Q: The target is bacterial catechol 2,3-dioxygenase: MANNGPKSGTGNPRGAPRRGLWRRGLAEAFGSRGMTLNIDHVALNAVSLEKEVQFFVDFLGLEILQKWESPRQAYVGSKEGPVIGLIENPDYDGSVFTMAHLAFSVPESEFDGWVKKINESDLPVIAGPREQRGGRTILFRTPSKNIVEVCYPEARKTIEQKAY

The starting minibinder is: SEELKELIAAARKMKDDELFDLFITLMFQAANNQDRGVSSEHIKKIVAAYKILAGRSQKLKDKATEQLQKFLGVVNDDIRNEVLREAQ

Computed backbone of the complex, before any changes:
Amino acid sequence: MANNGPKSGTGNPRGAPRRGLWRRGLAEAFGSRGMTLNIDHVALNAVSLEKEVQFFVDFLGLEILQKWESPRQAYVGSKEGPVIGLIENPDYDGSVFTMAHLAFSVPESEFDGWVKKINESDLPVIAGPREQRGGRTILFRTPSKNIVEVCYPEARKTIEQKAY
Amino acid sequence: SEELKELIAAARKMKDDELFDLFITLMFQAANNQDRGVSSEHIKKIVAAYKILAGRSQKLKDKATEQLQKFLGVVNDDIRNEVLREAQ
Repeated sequence: MANNGPKSGTGNPRGAPRRGLWRRGLAEAFGSRGMTLNIDHVALNAVSLEKEVQFFVDFLGLEILQKWESPRQAYVGSKEGPVIGLIENPDYDGSVFTMAHLAFSVPESEFDGWVKKINESDLPVIAGPREQRGGRTILFRTPSKNIVEVCYPEARKTIEQKAY
Repeated sequence: SEELKELIAAARKMKDDELFDLFITLMFQAANNQDRGVSSEHIKKIVAAYKILAGRSQKLKDKATEQLQKFLGVVNDDIRNEVLREAQ
């Protein structure tokens, strides 16, 4: 899998330079260095909303942030992290080939405990534990067959840095 | 090989959905490991699971073929060619 995160700042370095003196001024006005876009949430199908919420809350240790009954949906997560939307769809068929997944980073010292917890569950492991990106990873399916990864180190720390 | 024979024997006893999930998992494992190399035995397991599914019904054959095509679309040429060679 590609190991490089997207380079932040696809922003044009402002307006144009002297050939476009006016473009240089635009860049200064917008404060072109700061990117304010962050992942607000991701959304996943849940074959059973209750079972999928139970997985994220009881197994992973997240919190219910909000629930709706019409349509049946939930937000789970922590107050300070990304929100994960769970949308009930009883017809969702997760028995498809895909590499799409959601990854949670954990401290290295806790990784073996997560492997043990996953292996002692009835949730199917589909890959790992194995070495990857200077750490280790394990991938498994949720009750709705969404793919979840537990890994270390966090992806941001694995970005290759150039020596200058 | 003994591992391939054991997989085939187990797969023939599996329910359709269990075997389909095994097939998907085997393909995921190969795609996830392609940069490190995938053994010829692992490729044979993928193809064996496919053939057993395809032999059970036309509906399962169509579904398994669709997923195999998705898998072949993401793997390198060596894996793709070996799967195609093994399937025929």

A: All the structures and outcomes discussed here are computed predictions rather than measurements, and real binding may differ.

Q: In the first round, does N32->W make the binder stick better to the target?

A: Yes, it is predicted to improve binding. On the binder's second helix, N32 offers only a backbone hydrogen bond to target R130. Tryptophan spreads its rings against target M99, H101, R130, Q132 and L139, probably covering a partly hydrophobic patch that asparagine is too small to fill. This design becomes the reference, on which further substitutions are made.

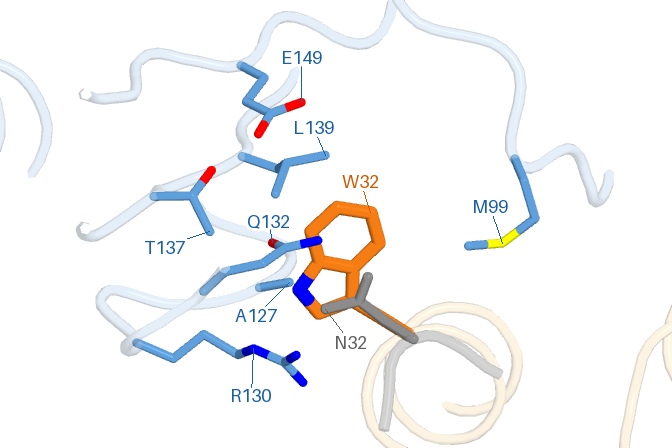
N32->W is shown near target M99, R130, Q132 and L139, with the old side chain gray, the new one orange and target residues blue. In every panel, a dashed line is a polar contact in that particular model; the description keeps to bonds found in a majority of the models.

Q: What does N33->D do to predicted binding?

A: Nothing. The binder's hydrogen bond from position 33 to target R130 becomes a salt bridge, and binder W32 adds a hydrogen bond to target Q132. Aspartate complements arginine, but the cost of shedding water may cancel the attraction. The reference keeps N33.

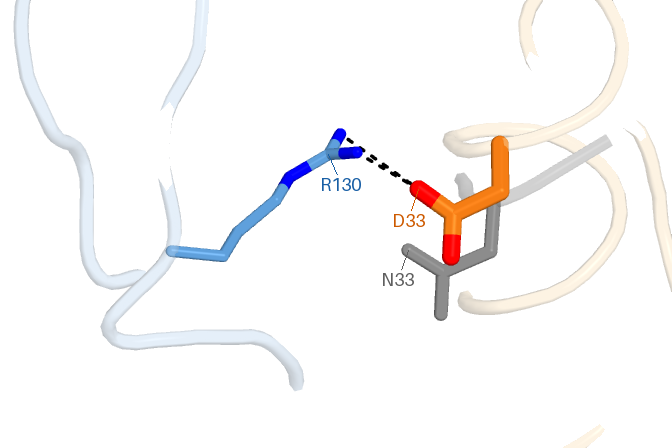
N33->D is shown beside target R130.

Q: Is the combination of F20->H, M27->L and F28->W bad news for binding?

A: Yes, the prediction is worse. Binder H20 stays against target S95 and adds a hydrogen bond to it, while L27 meets target F97 as methionine does. At binder position 28, tryptophan hydrogen-bonds to the backbone of target T98 but loses phenylalanine's contact with target I147. Binder I24 also leaves target S95, although binder K63 gains a salt bridge to target D93. The larger ring may fit less well, but no single substitution can be blamed. None is kept.

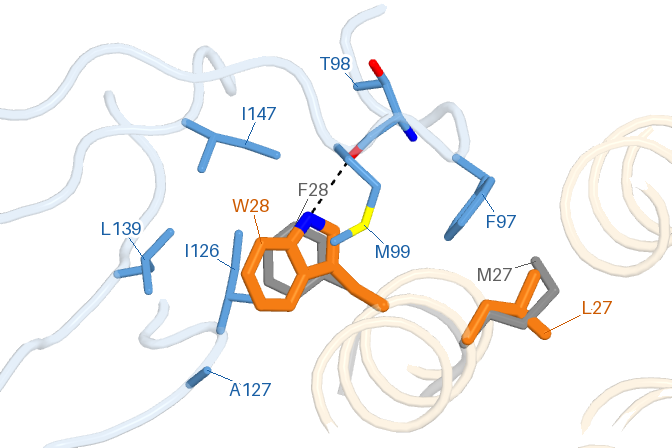
F28->W and M27->L are shown among target F97, T98, M99, I126 and I147.

Q: Do T25->D and K59->E together strengthen binding?

A: Yes, stronger binding is expected. Binder D25 retains threonine's contact with target I126 and adds a salt bridge to target R141, while binder F28 loses touch with target A127. Position 59, on the binder's fourth helix, has no lasting contact with either side chain in place. The new charge pair is the likeliest explanation, though it is not tested alone. Both substitutions enter the reference.

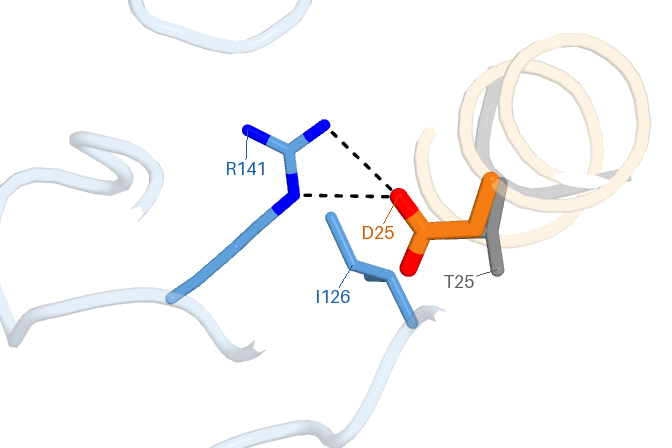
T25->D is shown with target I126 and R141.

Q: What is the verdict on E82->H?

A: Neutral, in the prediction. Position 82 lies on the binder's fifth helix, where neither glutamate nor histidine engages the target. The reference stays as it is.

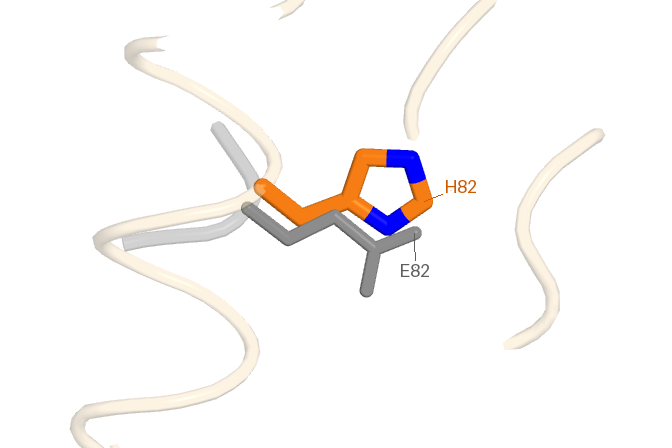
E82->H is shown with no target residue close enough to draw.

Q: Is it bad news to make D25->T, K45->M and I46->V?

A: Yes, predicted binding weakens. Threonine at binder position 25 still rests against target I126 but gives up the salt bridge to target R141. Binder F28 regains target A127, and positions 45 and 46, on the third helix, stay out of the interface. This supports a role for the charge pair, although the other substitutions could affect the binder's own fold. All are dropped.

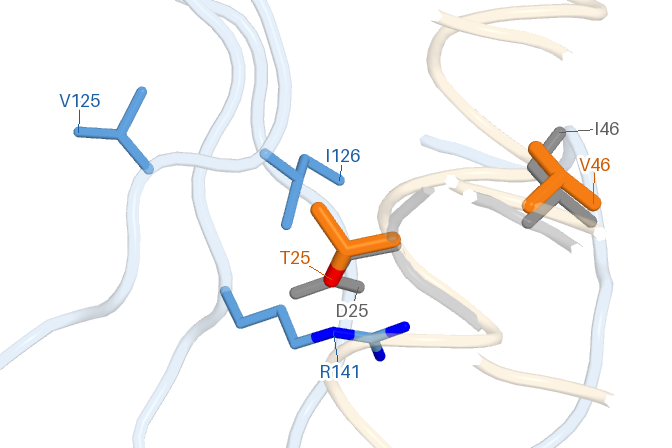
D25->T and I46->V are shown with target V125, I126 and R141.

Q: Does F28->M help the binder hold on?

A: No, it makes modelled binding worse. Both side chains touch target I126 and I147, but methionine trades target M99 and L139 for F97 and T98. Other binder residues loosen too: F20 leaves target S95, I24 leaves target F97, and Q29 loses its hydrogen bond to the backbone of target I126. The rigid ring plausibly seats this helix better than flexible methionine does. The reference retains F28.

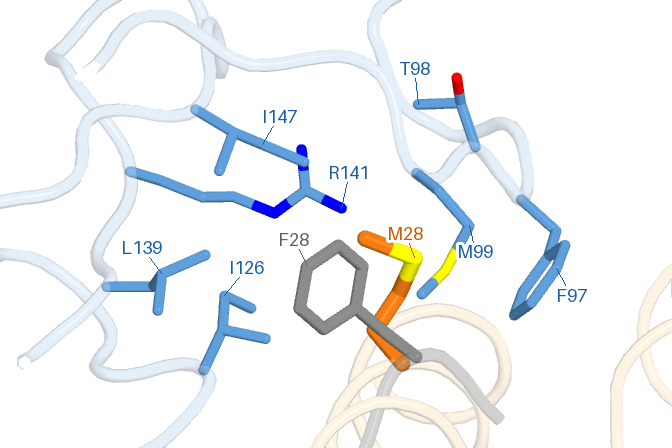
F28->M is shown among target F97, T98, M99, I126, L139 and I147.

Q: How would you sum up D25->Y with W32->Y?

A: A predicted decline. Binder Y25 keeps contact with target I126 but cannot form the salt bridge to target R141. Binder Y32 still meets target M99 and L139, loses H101, and picks up A127, R130 and a hydrogen bond to Q132. Binder F28 also regains target A127. The lost charge pair, the smaller ring at 32, or both may outweigh these gains. Neither tyrosine is carried forward.

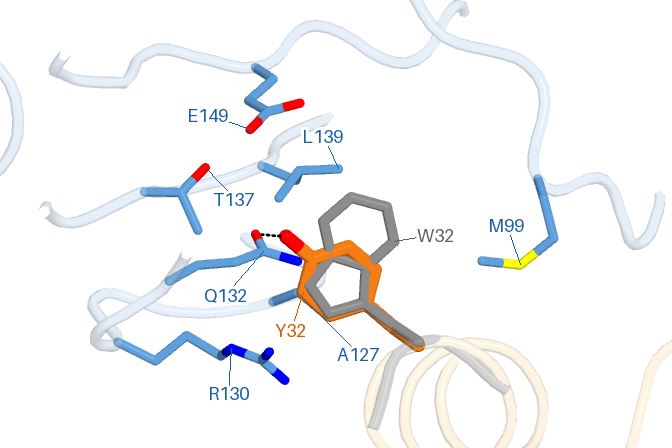
W32->Y is shown near target M99, A127, R130, Q132 and L139.

Q: Are L7->H, R36->Q and K63->R bad news when made together?

A: No, they are good news for predicted binding. Binder R36 places a positive charge beside target R130. Glutamine keeps contact with that arginine without the repulsion, though it gives up a hydrogen bond to the backbone of target E131. Binder R63 only grazes target D93, and position 7, on the first helix, remains off the interface.

Nearby, binder F28 regains target A127, and binder W32 gains contact with target Q132 and a backbone hydrogen bond to R130. Binder Q29 loses its bond to target I126. Relief of the charge clash is a reasonable explanation, but this round cannot separate the substitutions. All three join the reference.

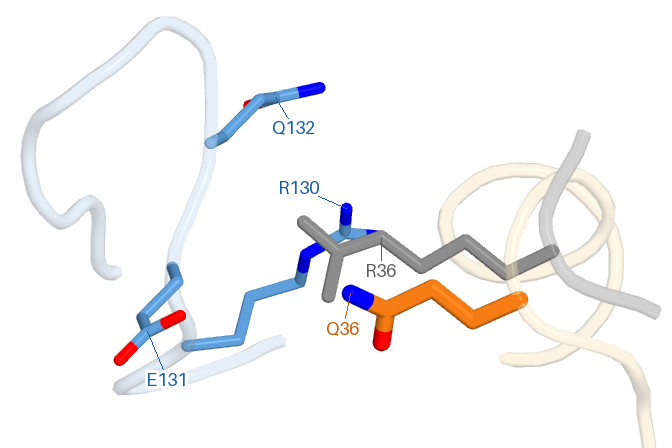
R36->Q is shown beside target R130, E131 and Q132.

Q: On this reference, do N33->D and E41->D make the binder stick better?

A: No, computed binding stays roughly where it is. Binder D33 again turns a hydrogen bond with target R130 into a salt bridge, while neither acid at position 41, on the third helix, engages the target. Even with binder R36 gone, the added charge brings no evident benefit. Neither substitution is kept.

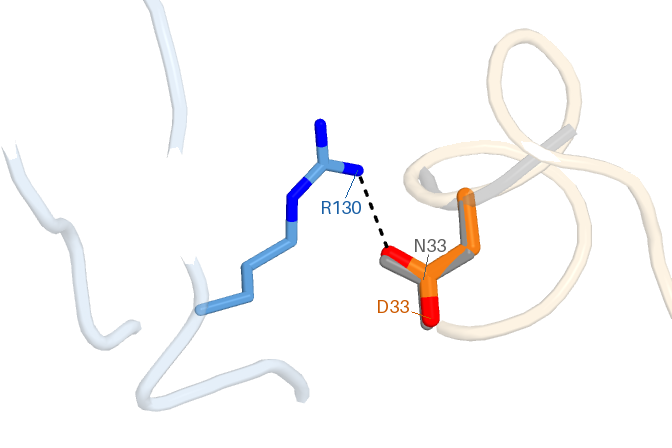
N33->D is shown next to target R130.

Q: Briefly, what is the consequence of K45->M alone?

A: Essentially none is predicted. Neither side chain at binder position 45 holds a contact with the target. This suggests that the earlier setback involving K45->M owes more to D25->T or I46->V, though the reference has since changed. K45 stays.

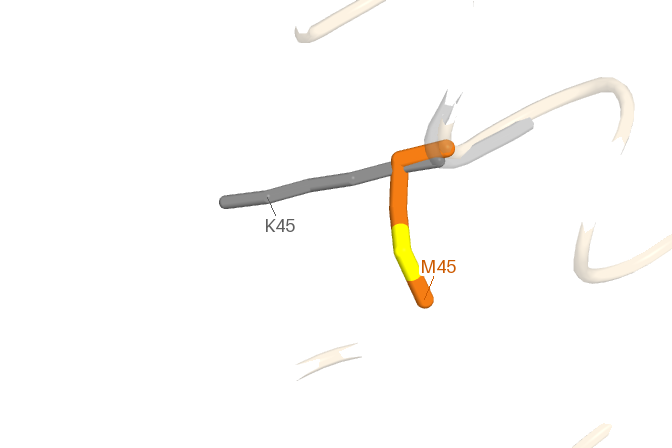
K45->M is shown with no target residue within drawing range.

Q: Do W32->D, Q36->Y and R63->N spell trouble for binding?

A: Yes, predicted binding is far worse. Binder W32 lies against target M99, H101, A127, Q132, L139 and E149, with a backbone hydrogen bond to R130, and aspartate maintains none of this. Binder Y36 loses glutamine's contact with target R130, and binder N63 loses the light touch on target D93.

The whole binder shifts, separating its F28 from target T98 and A127 and breaking the salt bridge between its D35 and target R130. A small, charged side chain on a partly hydrophobic patch is the likeliest cause, although the other substitutions may contribute. The reference is unchanged.

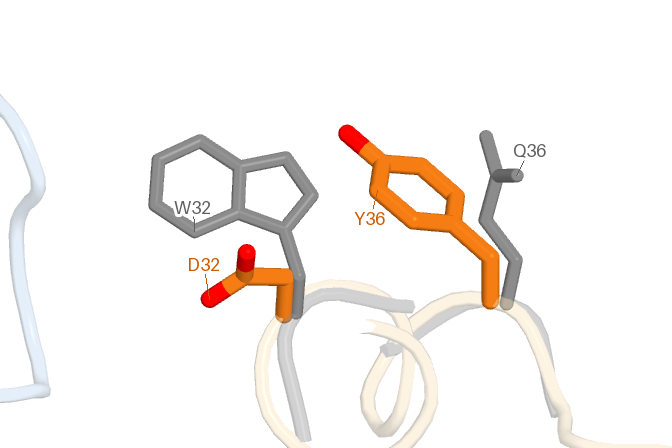
W32->D and Q36->Y are shown with the old binder laid onto the new pose and no target residue close enough to draw.

Q: Does binding improve with D25->Q, F28->Q and E59->K?

A: No, it is expected to stay about level. Binder Q25 touches target P124 and R141, replacing aspartate's contact with I126 and its salt bridge, while binder D21 now pairs with target R141 and rests against S95. Binder Q28 gives up phenylalanine's broad hydrophobic contact, but hydrogen-bonds to the backbone of target V96 and T98 and leans on F97. Binder W32 gains target I126 while losing Q132 and E149, and binder position 59 stays uninvolved.

The backbone bonds and the replacement salt bridge may offset the losses, so neither F28 nor D25 appears indispensable in this combination. The reference still keeps both, along with E59.

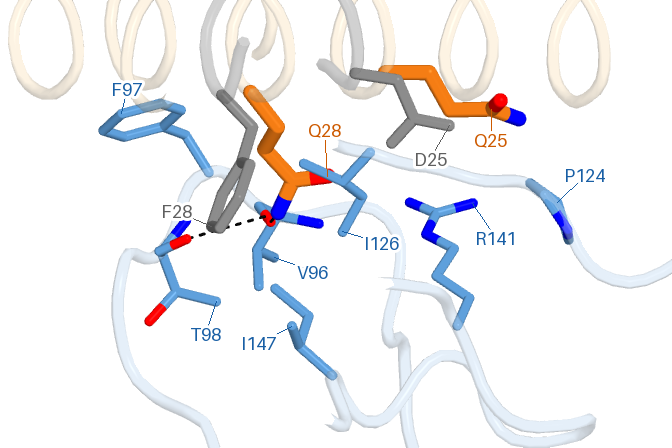
F28->Q and D25->Q are shown among target V96, F97, T98, P124, I126 and R141.

Q: What verdict describes predicted binding after K61->L?

A: Unchanged. Position 61 is on the binder's fourth helix, part of which meets the target, but neither lysine nor leucine makes a lasting contact there. The substitution is left out.

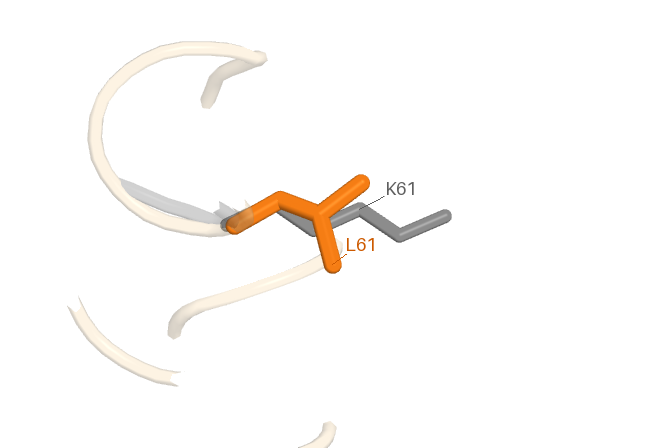
K61->L is shown with no target residue near enough to include.

Q: Is N33->D by itself bad news for the current reference?

A: No, it is predicted to be neither good nor bad. The salt bridge to target R130 replaces the hydrogen bond once more. Binder W32 also settles against that arginine, and binder Q36 bonds to the backbone of target E131. The contacts alone do not explain why these additions bring no gain. N33 remains.

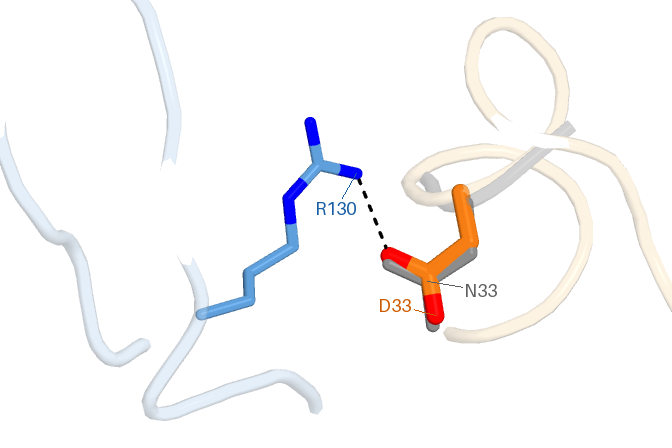
N33->D is shown together with target R130.

Q: Which design comes out best overall?

A: The reference carrying L7->H, T25->D, N32->W, R36->Q, K59->E and K63->R. It is predicted to bind far better than the starting design, and its interface is modelled with confidence.

Its sequence is: SEELKEHIAAARKMKDDELFDLFIDLMFQAAWNQDQGVSSEHIKKIVAAYKILAGRSQELKDRATEQLQKFLGVVNDDIRNEVLREAQ

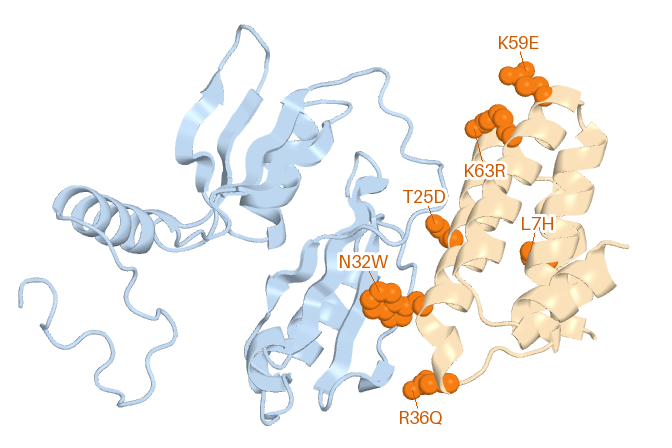
The whole final complex is shown with the target pale blue, the binder pale orange and the side chains that differ from the start as orange spheres.

Q: What does this target want from a binder?

A: The predictions favor an interface carried by the binder's second helix, with a hydrophobic center and polar edges. The clearest preference is tryptophan at 32, covering the patch around target M99, H101 and L139. Beside it, phenylalanine at 28 suits target M99, I126, L139 and I147, although a glutamine that bonds to the target backbone is tolerated in one combination. Binder I24, M27, A31, F71 and V74 surround target F97 with nonpolar side chains, and binder Q67 bonds to its backbone, though none of these is tested individually.

At the edges, the favored design pairs binder D21 with target K145, D25 with target R141, and D35 with target R130. Near that last arginine, it has neutral glutamine at binder position 36, while asparagine and aspartate serve about equally at 33.

The predictions argue against methionine at 28. Less directly, from combined substitutions, they also discourage aspartate at 32, tryptophan at 28, a positive charge at 36, and losing the salt bridge to target R141 without a replacement. Single substitutions away from the interface, at binder positions 45, 61 and 82, offer no expected gain.